# Pairing a minibinder with a strand of AaxB

An exposed β-strand poses a double chemical problem. Its backbone needs hydrogen-bond partners in the right register, while its side chains and their neighbours mix greasy patches with charges of both signs. The target here is AaxB, a bacterial pyruvoyl-dependent arginine decarboxylase, and the binder has 87 residues. All structures and binding effects described here come from prediction, with nothing tested at the bench.

Target sequence: MVIKTPTRFFLASGSAEGFSLLNAFDGALLASGVGDTNLVKMSSILPPGCKEIVAPPVPMPQGALVPVAYASLWSDVSGEVLSAAVAIGIPKDENRAGLIMEYAARTEEGIVVGQVKKMVEKGMEIRNRAIKEILSISTSHKVGTIGAVFAGVVLWE

Starting binder: MLTLVVERRGNRLTATLEYEGDENPATVERESEDPDPELLLALYLQTITVTAKLKRGELTVTVDRDGEEREYVGDDDDIATVEVEQN

Modelled complex:
Amino acid sequence: MVIKTPTRFFLASGSAEGFSLLNAFDGALLASGVGDTNLVKMSSILPPGCKEIVAPPVPMPQGALVPVAYASLWSDVSGEVLSAAVAIGIPKDENRAGLIMEYAARTEEGIVVGQVKKMVEKGMEIRNRAIKEILSISTSHKVGTIGAVFAGVVLWE
Amino acid sequence: MLTLVVERRGNRLTATLEYEGDENPATVERESEDPDPELLLALYLQTITVTAKLKRGELTVTVDRDGEEREYVGDDDDIATVEVEQN
Repeated sequence: MVIKTPTRFFLASGSAEGFSLLNAFDGALLASGVGDTNLVKMSSILPPGCKEIVAPPVPMPQGALVPVAYASLWSDVSGEVLSAAVAIGIPKDENRAGLIMEYAARTEEGIVVGQVKKMVEKGMEIRNRAIKEILSISTSHKVGTIGAVFAGVVLWE
Repeated sequence: MLTLVVERRGNRLTATLEYEGDENPATVERESEDPDPELLLALYLQTITVTAKLKRGELTVTVDRDGEEREYVGDDDDIATVEVEQN
């Protein structure tokens, strides 16, 4: 299958407890609005001129292949704080691609957001691209029994 | 009870959604050279959409729930707190 270059994106995040680690991750995807789709993990590139939208019409087509750049993490250690974040560096030159970075860790949300923003800054610096803006989404969850977090940039047609 | 806190610090807008009991389903942040930045946040399962704008120094927050839209203006133009009941 050939995936067309997306022209739109939206941010999504979610967390959940679950019966198993995979159930918790599944629940996090459901909470974020993409749980009945098949995610195709993308690395780090936002197409030039890609426009932010509010989440797609509800519900998303079940079983659709959805390109997402995302961070996720799970744990079965009660009391552990899980955080996930993604960030987008949008270049001043709109003819250039933007950069998406992803980070998740067992720590406070602010630390994870700070790290992922720095990753964007470094990646744009390597590319010699001036940043117009940085956009991020993050979530955190303190594990009850088995928990997971998810944050993503969902690319859409 | 879902609480939305929208805050501005300089050219940075942050929107945090919090449930009672210290859960944080989403924090969205936009830092921009645009003097009138806009920030979008959606809670898909709760059918809530939030738009935050800084226009001429005034923070305006629009909350759409199930197609019904409400507008809020920041208390001192830097912080808006909105409580939304959960279904």

At the start, the binder's third strand runs antiparallel to the target's, with binder Thr27, Glu29 and Glu31 pairing with target Ser138, Ser136 and Ile134. The binder's fourth strand lies by target Val54 and Ala55. Each mutant is built on the best design so far and compared with it.

## The paired strand and its neighbour

We begin with E29P + Y44Q + L45E. Binder Glu29 pairs with target Ser136 and forms a salt bridge to Lys117, while Tyr44 rests on target Ala55 and Leu45 grazes target Ala31. Carrying these mutations, the binder is predicted to attach far less firmly. No reliable pose emerges. Proline has neither a backbone NH nor a charge, making it a plausible culprit, though the other mutations may contribute.

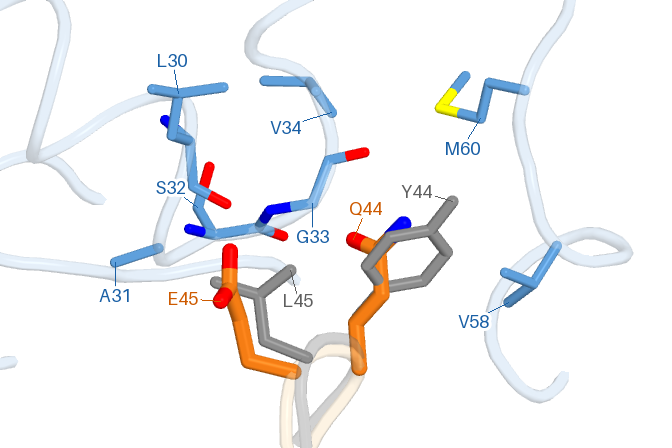
Y44Q and L45E laid onto the earlier pose near target Ala31, Ser32 and Gly33, with old side chains gray, new ones orange and target residues blue. Here and below, any dashes link polar atoms that lie close in one sampled model; the text counts only contacts that most of the models share.

V28Y + E29H + L40I replaces Glu29 again, along with Val28, which sits on target Ile137, and Leu40, which brushes target Glu52. The bottom line is poorer predicted binding. Tyr28 still meets Ile137, and His29 keeps the backbone pairing but trades the salt bridge for packing on target Val113 and Ser136. That trade may be costly, as may the hydrogen bonds lost at binder Asn24 and Pro25.

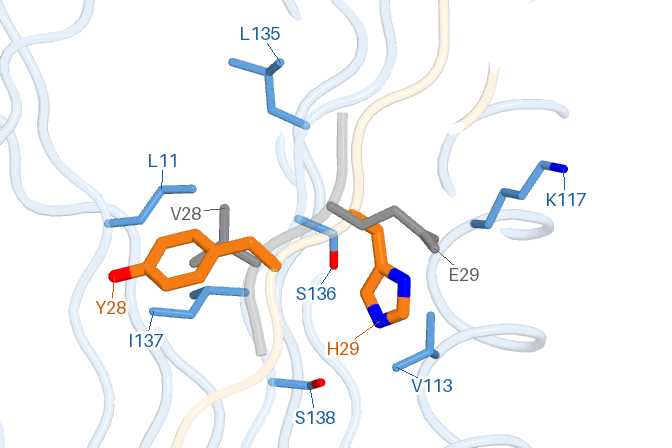
E29H and V28Y near target Val113, Lys117, Ser136 and Ile137.

A26K + V28K + Y44I changes Ala26, lightly touching target Ser13, Ser138 and Thr139, plus Val28 on target Ile137 and Tyr44 on target Ala55. With these mutations, the modelled complex forms far less readily. There is no trustworthy pose to inspect, but a lysine facing Ile137 would put charge against a nonpolar surface.

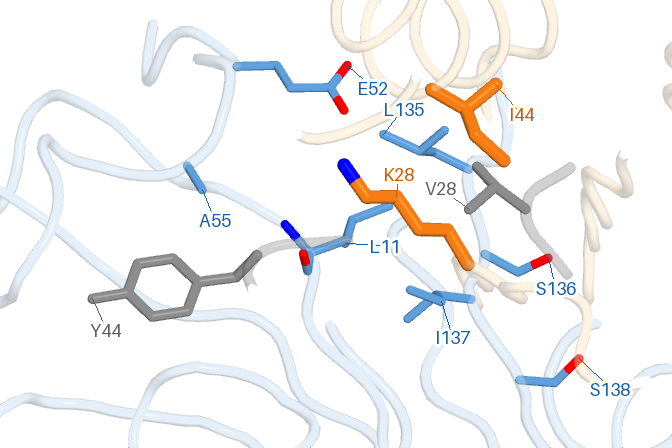
Y44I and V28K laid onto the earlier pose near target Ala55, Leu135 and Ile137.

P25S removes a proline whose backbone hydrogen-bonds to target Ser13 and Thr139. This mutant is predicted to associate more readily, and it becomes the best design so far. Ser25 hydrogen-bonds to target Glu109, taking over from binder Asn24, and pairs with target Ser140. Asn24 turns to target Ser15 and His141, and binder Glu23 pairs with target Lys142. Restoring a backbone NH probably lets the sheet extend, with the hydroxyl adding an anchor.

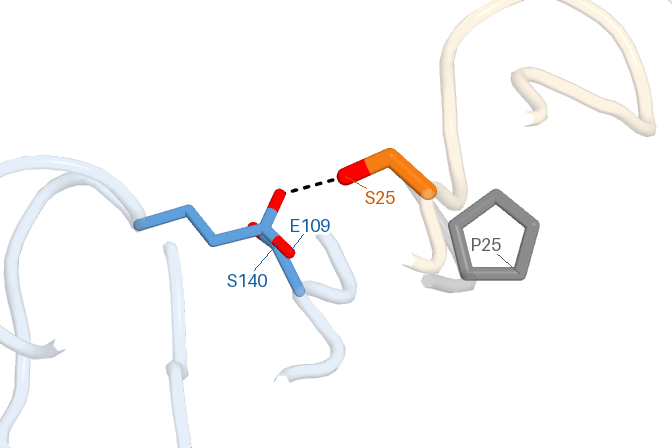
P25S beside target Glu109 and Ser140, with the old binder laid onto the new pose.

## The flank around target Ala31 and Val54

Next comes V28L + A42V + L45F. Binder Val28 lies on target Ile137, Ala42 just reaches target Val54, and Leu45 now packs on target Ala31. Predicted affinity stands about level with the best design so far, so the mutations are not kept. Val42 meets Val54, but Leu28 makes only glancing contact, Phe45 finds no steady partner, and Glu23 loses its pairing. Gains and losses may cancel.

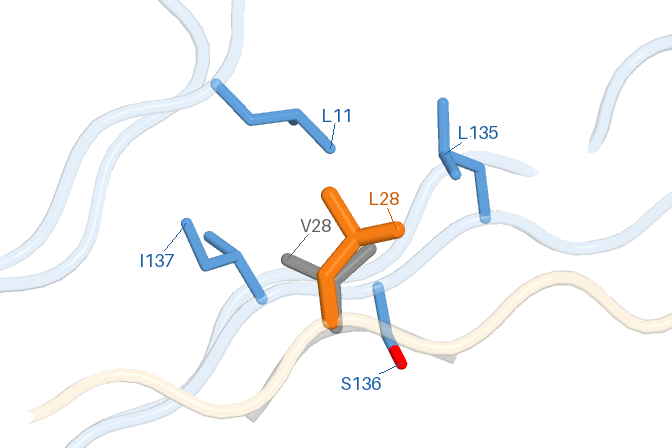
V28L near target Leu11, Leu135, Ser136 and Ile137.

V28L + A42V + Y44N repeats the first two mutations and replaces Tyr44, by now resting on target Ser32 and Gly33. Carrying this set, the binder is expected to attach more firmly, and all three mutations go forward. Leu28 packs on target Leu135, Val42 only skims target Val54, and Asn44 settles against target Ala31. Comparison with the previous mutant suggests that the smaller, polar residue at 44 helps, although keeping Leu45 could also matter.

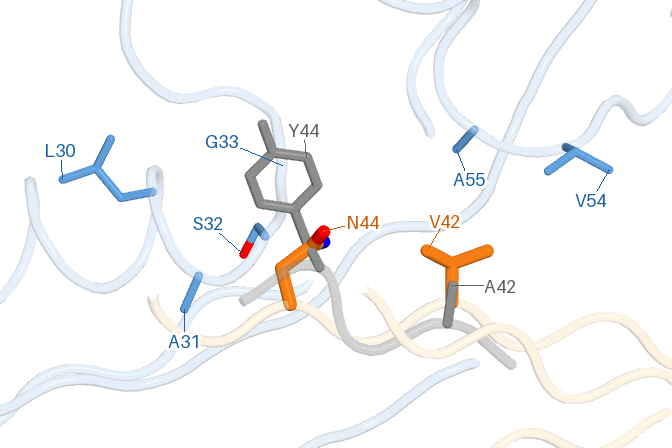
Y44N and A42V near target Ala31, Ser32, Gly33 and Val54.

In L40E + L45F + T81V, only Leu40 has a steady contact beforehand, on target Val54. The bottom line is weaker computed binding. Glu40 still lies on Val54, Phe45 and Val81 engage nothing consistently, and binder Ala26 comes off target Ile137. A carboxylate is probably a poor match for valine, especially with target Glu52 nearby.

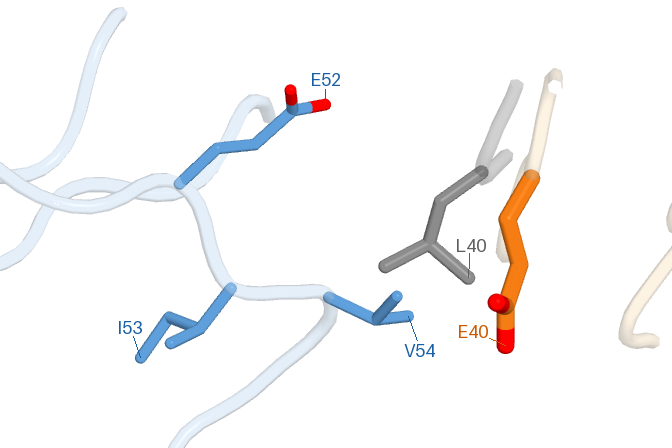
L40E near target Glu52, Ile53 and Val54.

V5T + L45F + A80D changes three binder residues with no steady target contact. With these mutations, the modelled complex forms more readily, and this mutant becomes the best design so far. The pose shifts: Phe45 packs on target Ser15, Ala16 and His141, and binder Glu23 regains its pairing with target Lys142. Thr5 and Asp80 stay off the interface. The ring plausibly helps, but it found no partner in two earlier mutants, so its value seems to depend on context.

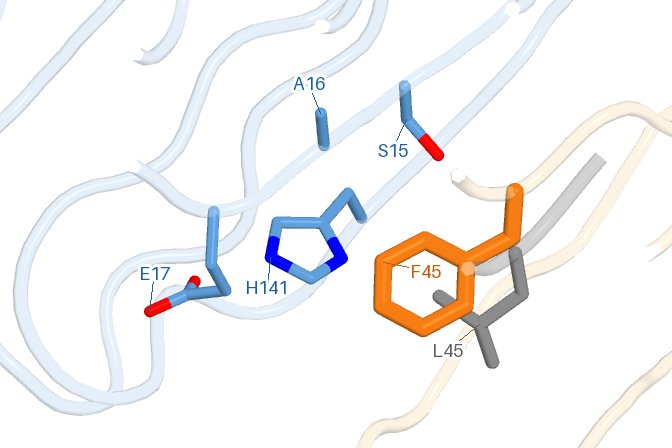
L45F against target Ser15, Ala16, Glu17 and His141, with the old binder laid onto the new pose.

## Polar contacts along the sheet

D22N + S25R + E29D alters Asp22, close to the like charge of target Glu17, Ser25, bonded to target Glu109 and Ser140, and Glu29, bridged to target Lys117. The mutant is predicted to associate far less readily. Arg25 forms a salt bridge with Glu109 and Asp29 keeps one with Lys117, yet the Ser140 pairing disappears, as does binder Glu23's salt bridge to target Lys142. Matching charges apparently cannot make up for altered geometry.

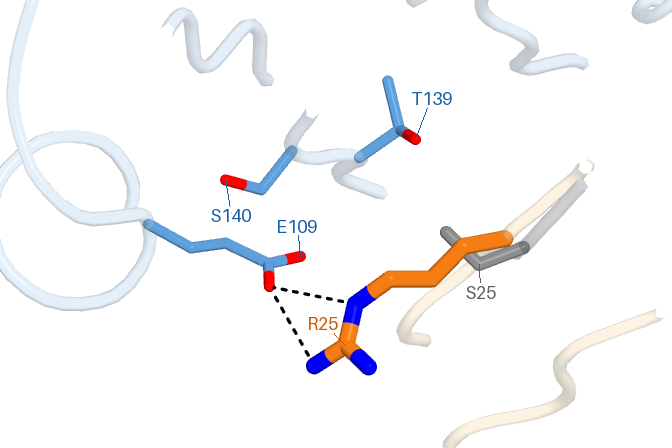
S25R near target Glu109, Thr139 and Ser140, with the old binder laid onto the new pose.

E23M + N24S + E31I replaces Glu23 on target Lys142, Asn24, bonded to target Ser15 and His141, and Glu31, which bridges to target Lys117 but sits near Glu121. Predicted affinity is roughly level with the best design so far, which stays unchanged. Backbone pairing survives at 23 and 31, Ser24 keeps the same partners, and Ile31 packs on target Lys117 and Ile134. The lost salt bridges seem dispensable here, perhaps offset by new packing and relief from repulsion.

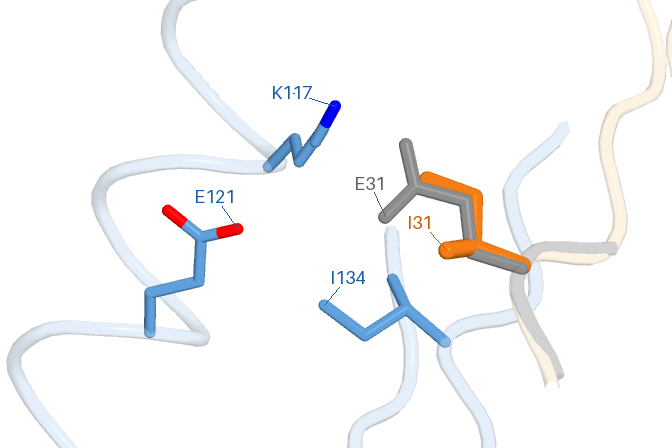
E31I near target Lys117, Glu121 and Ile134.

## The backbone around target Ser13 and Ala31

L28Y + S32P + N44S changes Leu28, now on target Leu135 and Ile137, and binder Ser32, on target Glu133. It also replaces Asn44, which in this pose hydrogen-bonds to the backbone of target Ser13, Ser15 and Ala31. Carrying these mutations, the binder is predicted to attach much less firmly. Pro32 still meets Glu133, but Tyr28 moves to target Leu11 and Ser44 loses those hydrogen bonds. Serine may be too short, and tyrosine too bulky.

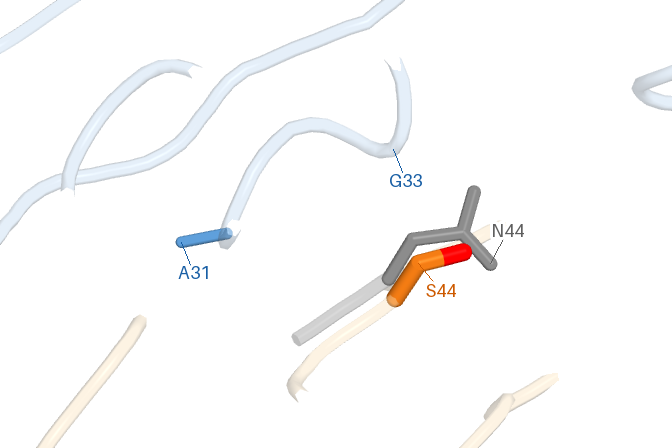
N44S near target Ala31 and Gly33, with the old binder laid onto the new pose.

E23Y + T27H + N44Q replaces Asn44 again, with Glu23 on target Lys142 and Thr27, which bonds to target Glu109 and pairs with Ser138. The bottom line is far poorer predicted binding. The pose shifts, Tyr23 gives up the backbone pairing, and binder positions 25 and 27 both release Glu109. Gln44 bonds to target Gly33 instead of asparagine's partners, suggesting that the amide's reach matters.

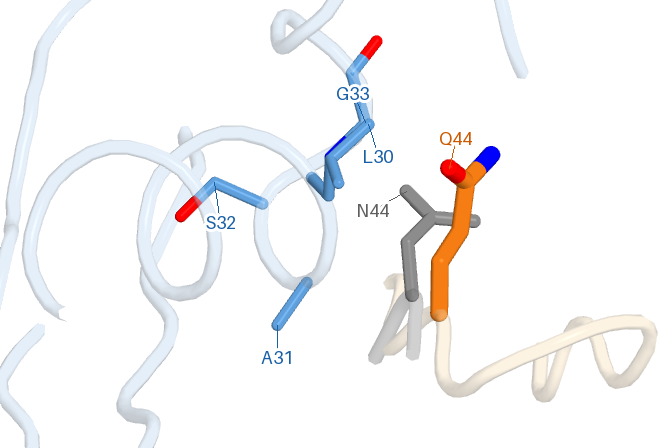
N44Q near target Leu30, Ala31, Ser32 and Gly33, with the old binder laid onto the new pose.

## Both faces of the sheet and the scaffold behind it

N24M + L28I + E29D changes Asn24, bonded to target Ser15 and His141, Leu28, on target Leu135 and Ile137, and Glu29, bridged to target Lys117. With these mutations, the modelled complex forms much less readily. Met24 makes only faint contact, Ile28 swaps Ile137 for target Leu11, and Asp29 keeps the salt bridge. Losing the hydrogen bonds at 24, which serine preserved, is a likely contributor.

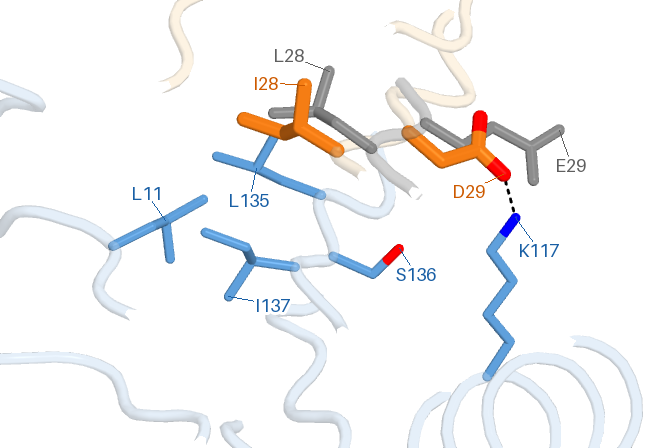
E29D and L28I near target Leu11, Lys117, Leu135 and Ile137.

T3V + R9D + P35D involves binder residues with no steady hold on the target. The mutant is predicted to associate far less readily. The replacements make no steady contact either, though binder Leu28 leaves target Ile137 and Gln46 loses its pairing with target Ser15. Direct contacts do not explain this result, so an effect through the fold or overall charge is only a guess.

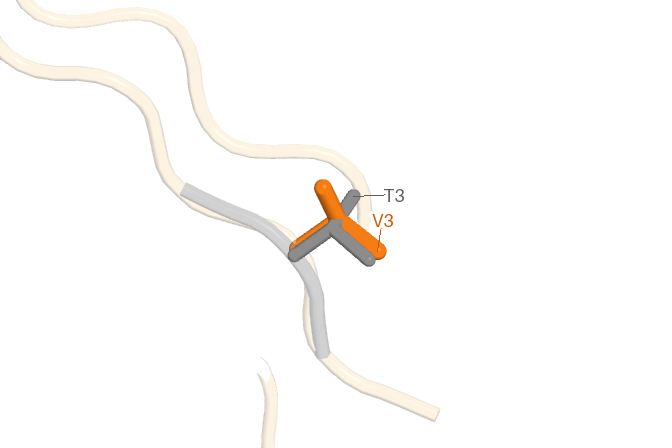
T3V, with the old binder laid onto the new pose and no target residue close enough to draw.

N24M + S25Y + R30Y replaces Asn24 and Ser25, bonded to target Ser15, His141, Glu109 and Ser140, along with Arg30, which bridges to target Glu52 and Glu133. Predicted affinity falls far below that of the best design so far. Met24 loses its hydrogen bonds, and Tyr25 keeps the Ser140 pairing but lets go of Glu109. Tyr30 hydrogen-bonds to Glu133, probably a weak substitute for a positive charge between acidic residues.

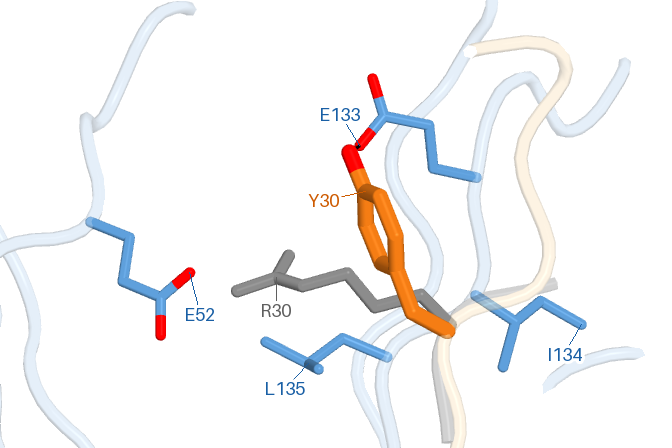
R30Y near target Glu52, Glu133 and Leu135.

E29F + L40G + F45M changes Glu29, bridged to target Lys117, Leu40, on target Val54, and Phe45, on target Ser15, Ala16 and His141. Carrying these mutations, the binder is expected to attach far less firmly. In a shifted pose, Phe29 packs on target Val113, Ile134 and Ser136, Gly40 hardly reaches Val54, and Met45 has no steady partner. The new packing seemingly cannot repay the lost salt bridge and flanking contacts.

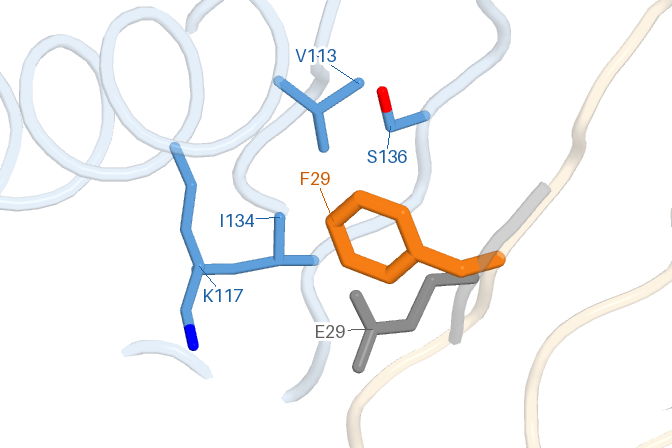
E29F near target Val113, Lys117, Ile134 and Ser136.

## What the target wants

The overall best design carries V5T + P25S + V28L + A42V + Y44N + L45F + A80D. It is predicted to bind far better than the starting binder, with a confidently modelled interface.

Its sequence: MLTLTVERRGNRLTATLEYEGDENSATLERESEDPDPELLLVLNFQTITVTAKLKRGELTVTVDRDGEEREYVGDDDDIDTVEVEQN

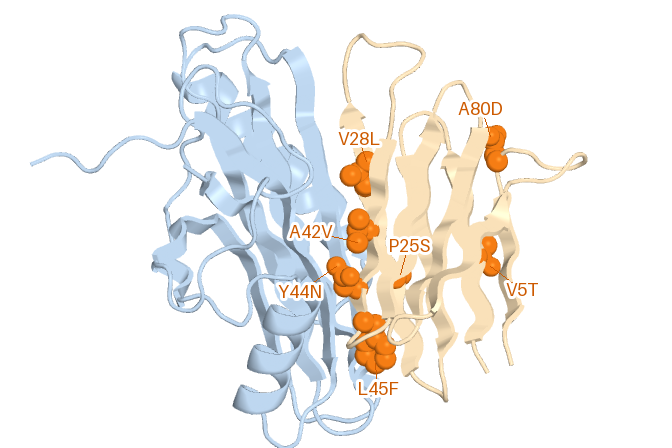
The final complex, with the target pale blue, the binder pale orange and side chains that differ from the start as orange spheres.

The predictions favor a long paired strand, with binder positions 23, 25, 27, 29 and 31 meeting the target backbone from Lys142 to Ile134. They favor small hydroxyl side chains at 25 and 27 for target Glu109, and asparagine or serine at 24 for target Ser15 and His141. Glutamate at 29 suits target Lys117, and arginine at 30 suits target Glu52 and Glu133. The side chains at 23 and 31 appear more negotiable.

For packing, they favor leucine at 28 over target Leu135 and Ile137, and leucine at 40 on target Val54. Asparagine at 44 fits the target backbone around Ser13 and Ala31, and phenylalanine at 45 can cover target Ala16 and His141 when the pose allows.

They argue against proline at the pairing positions, bulky residues at 24, 25 and 27, tyrosine or lysine at 28, and shortening or neutralizing Glu29. Only P25S was tested alone, so the other preferences are inferences from mutations made together.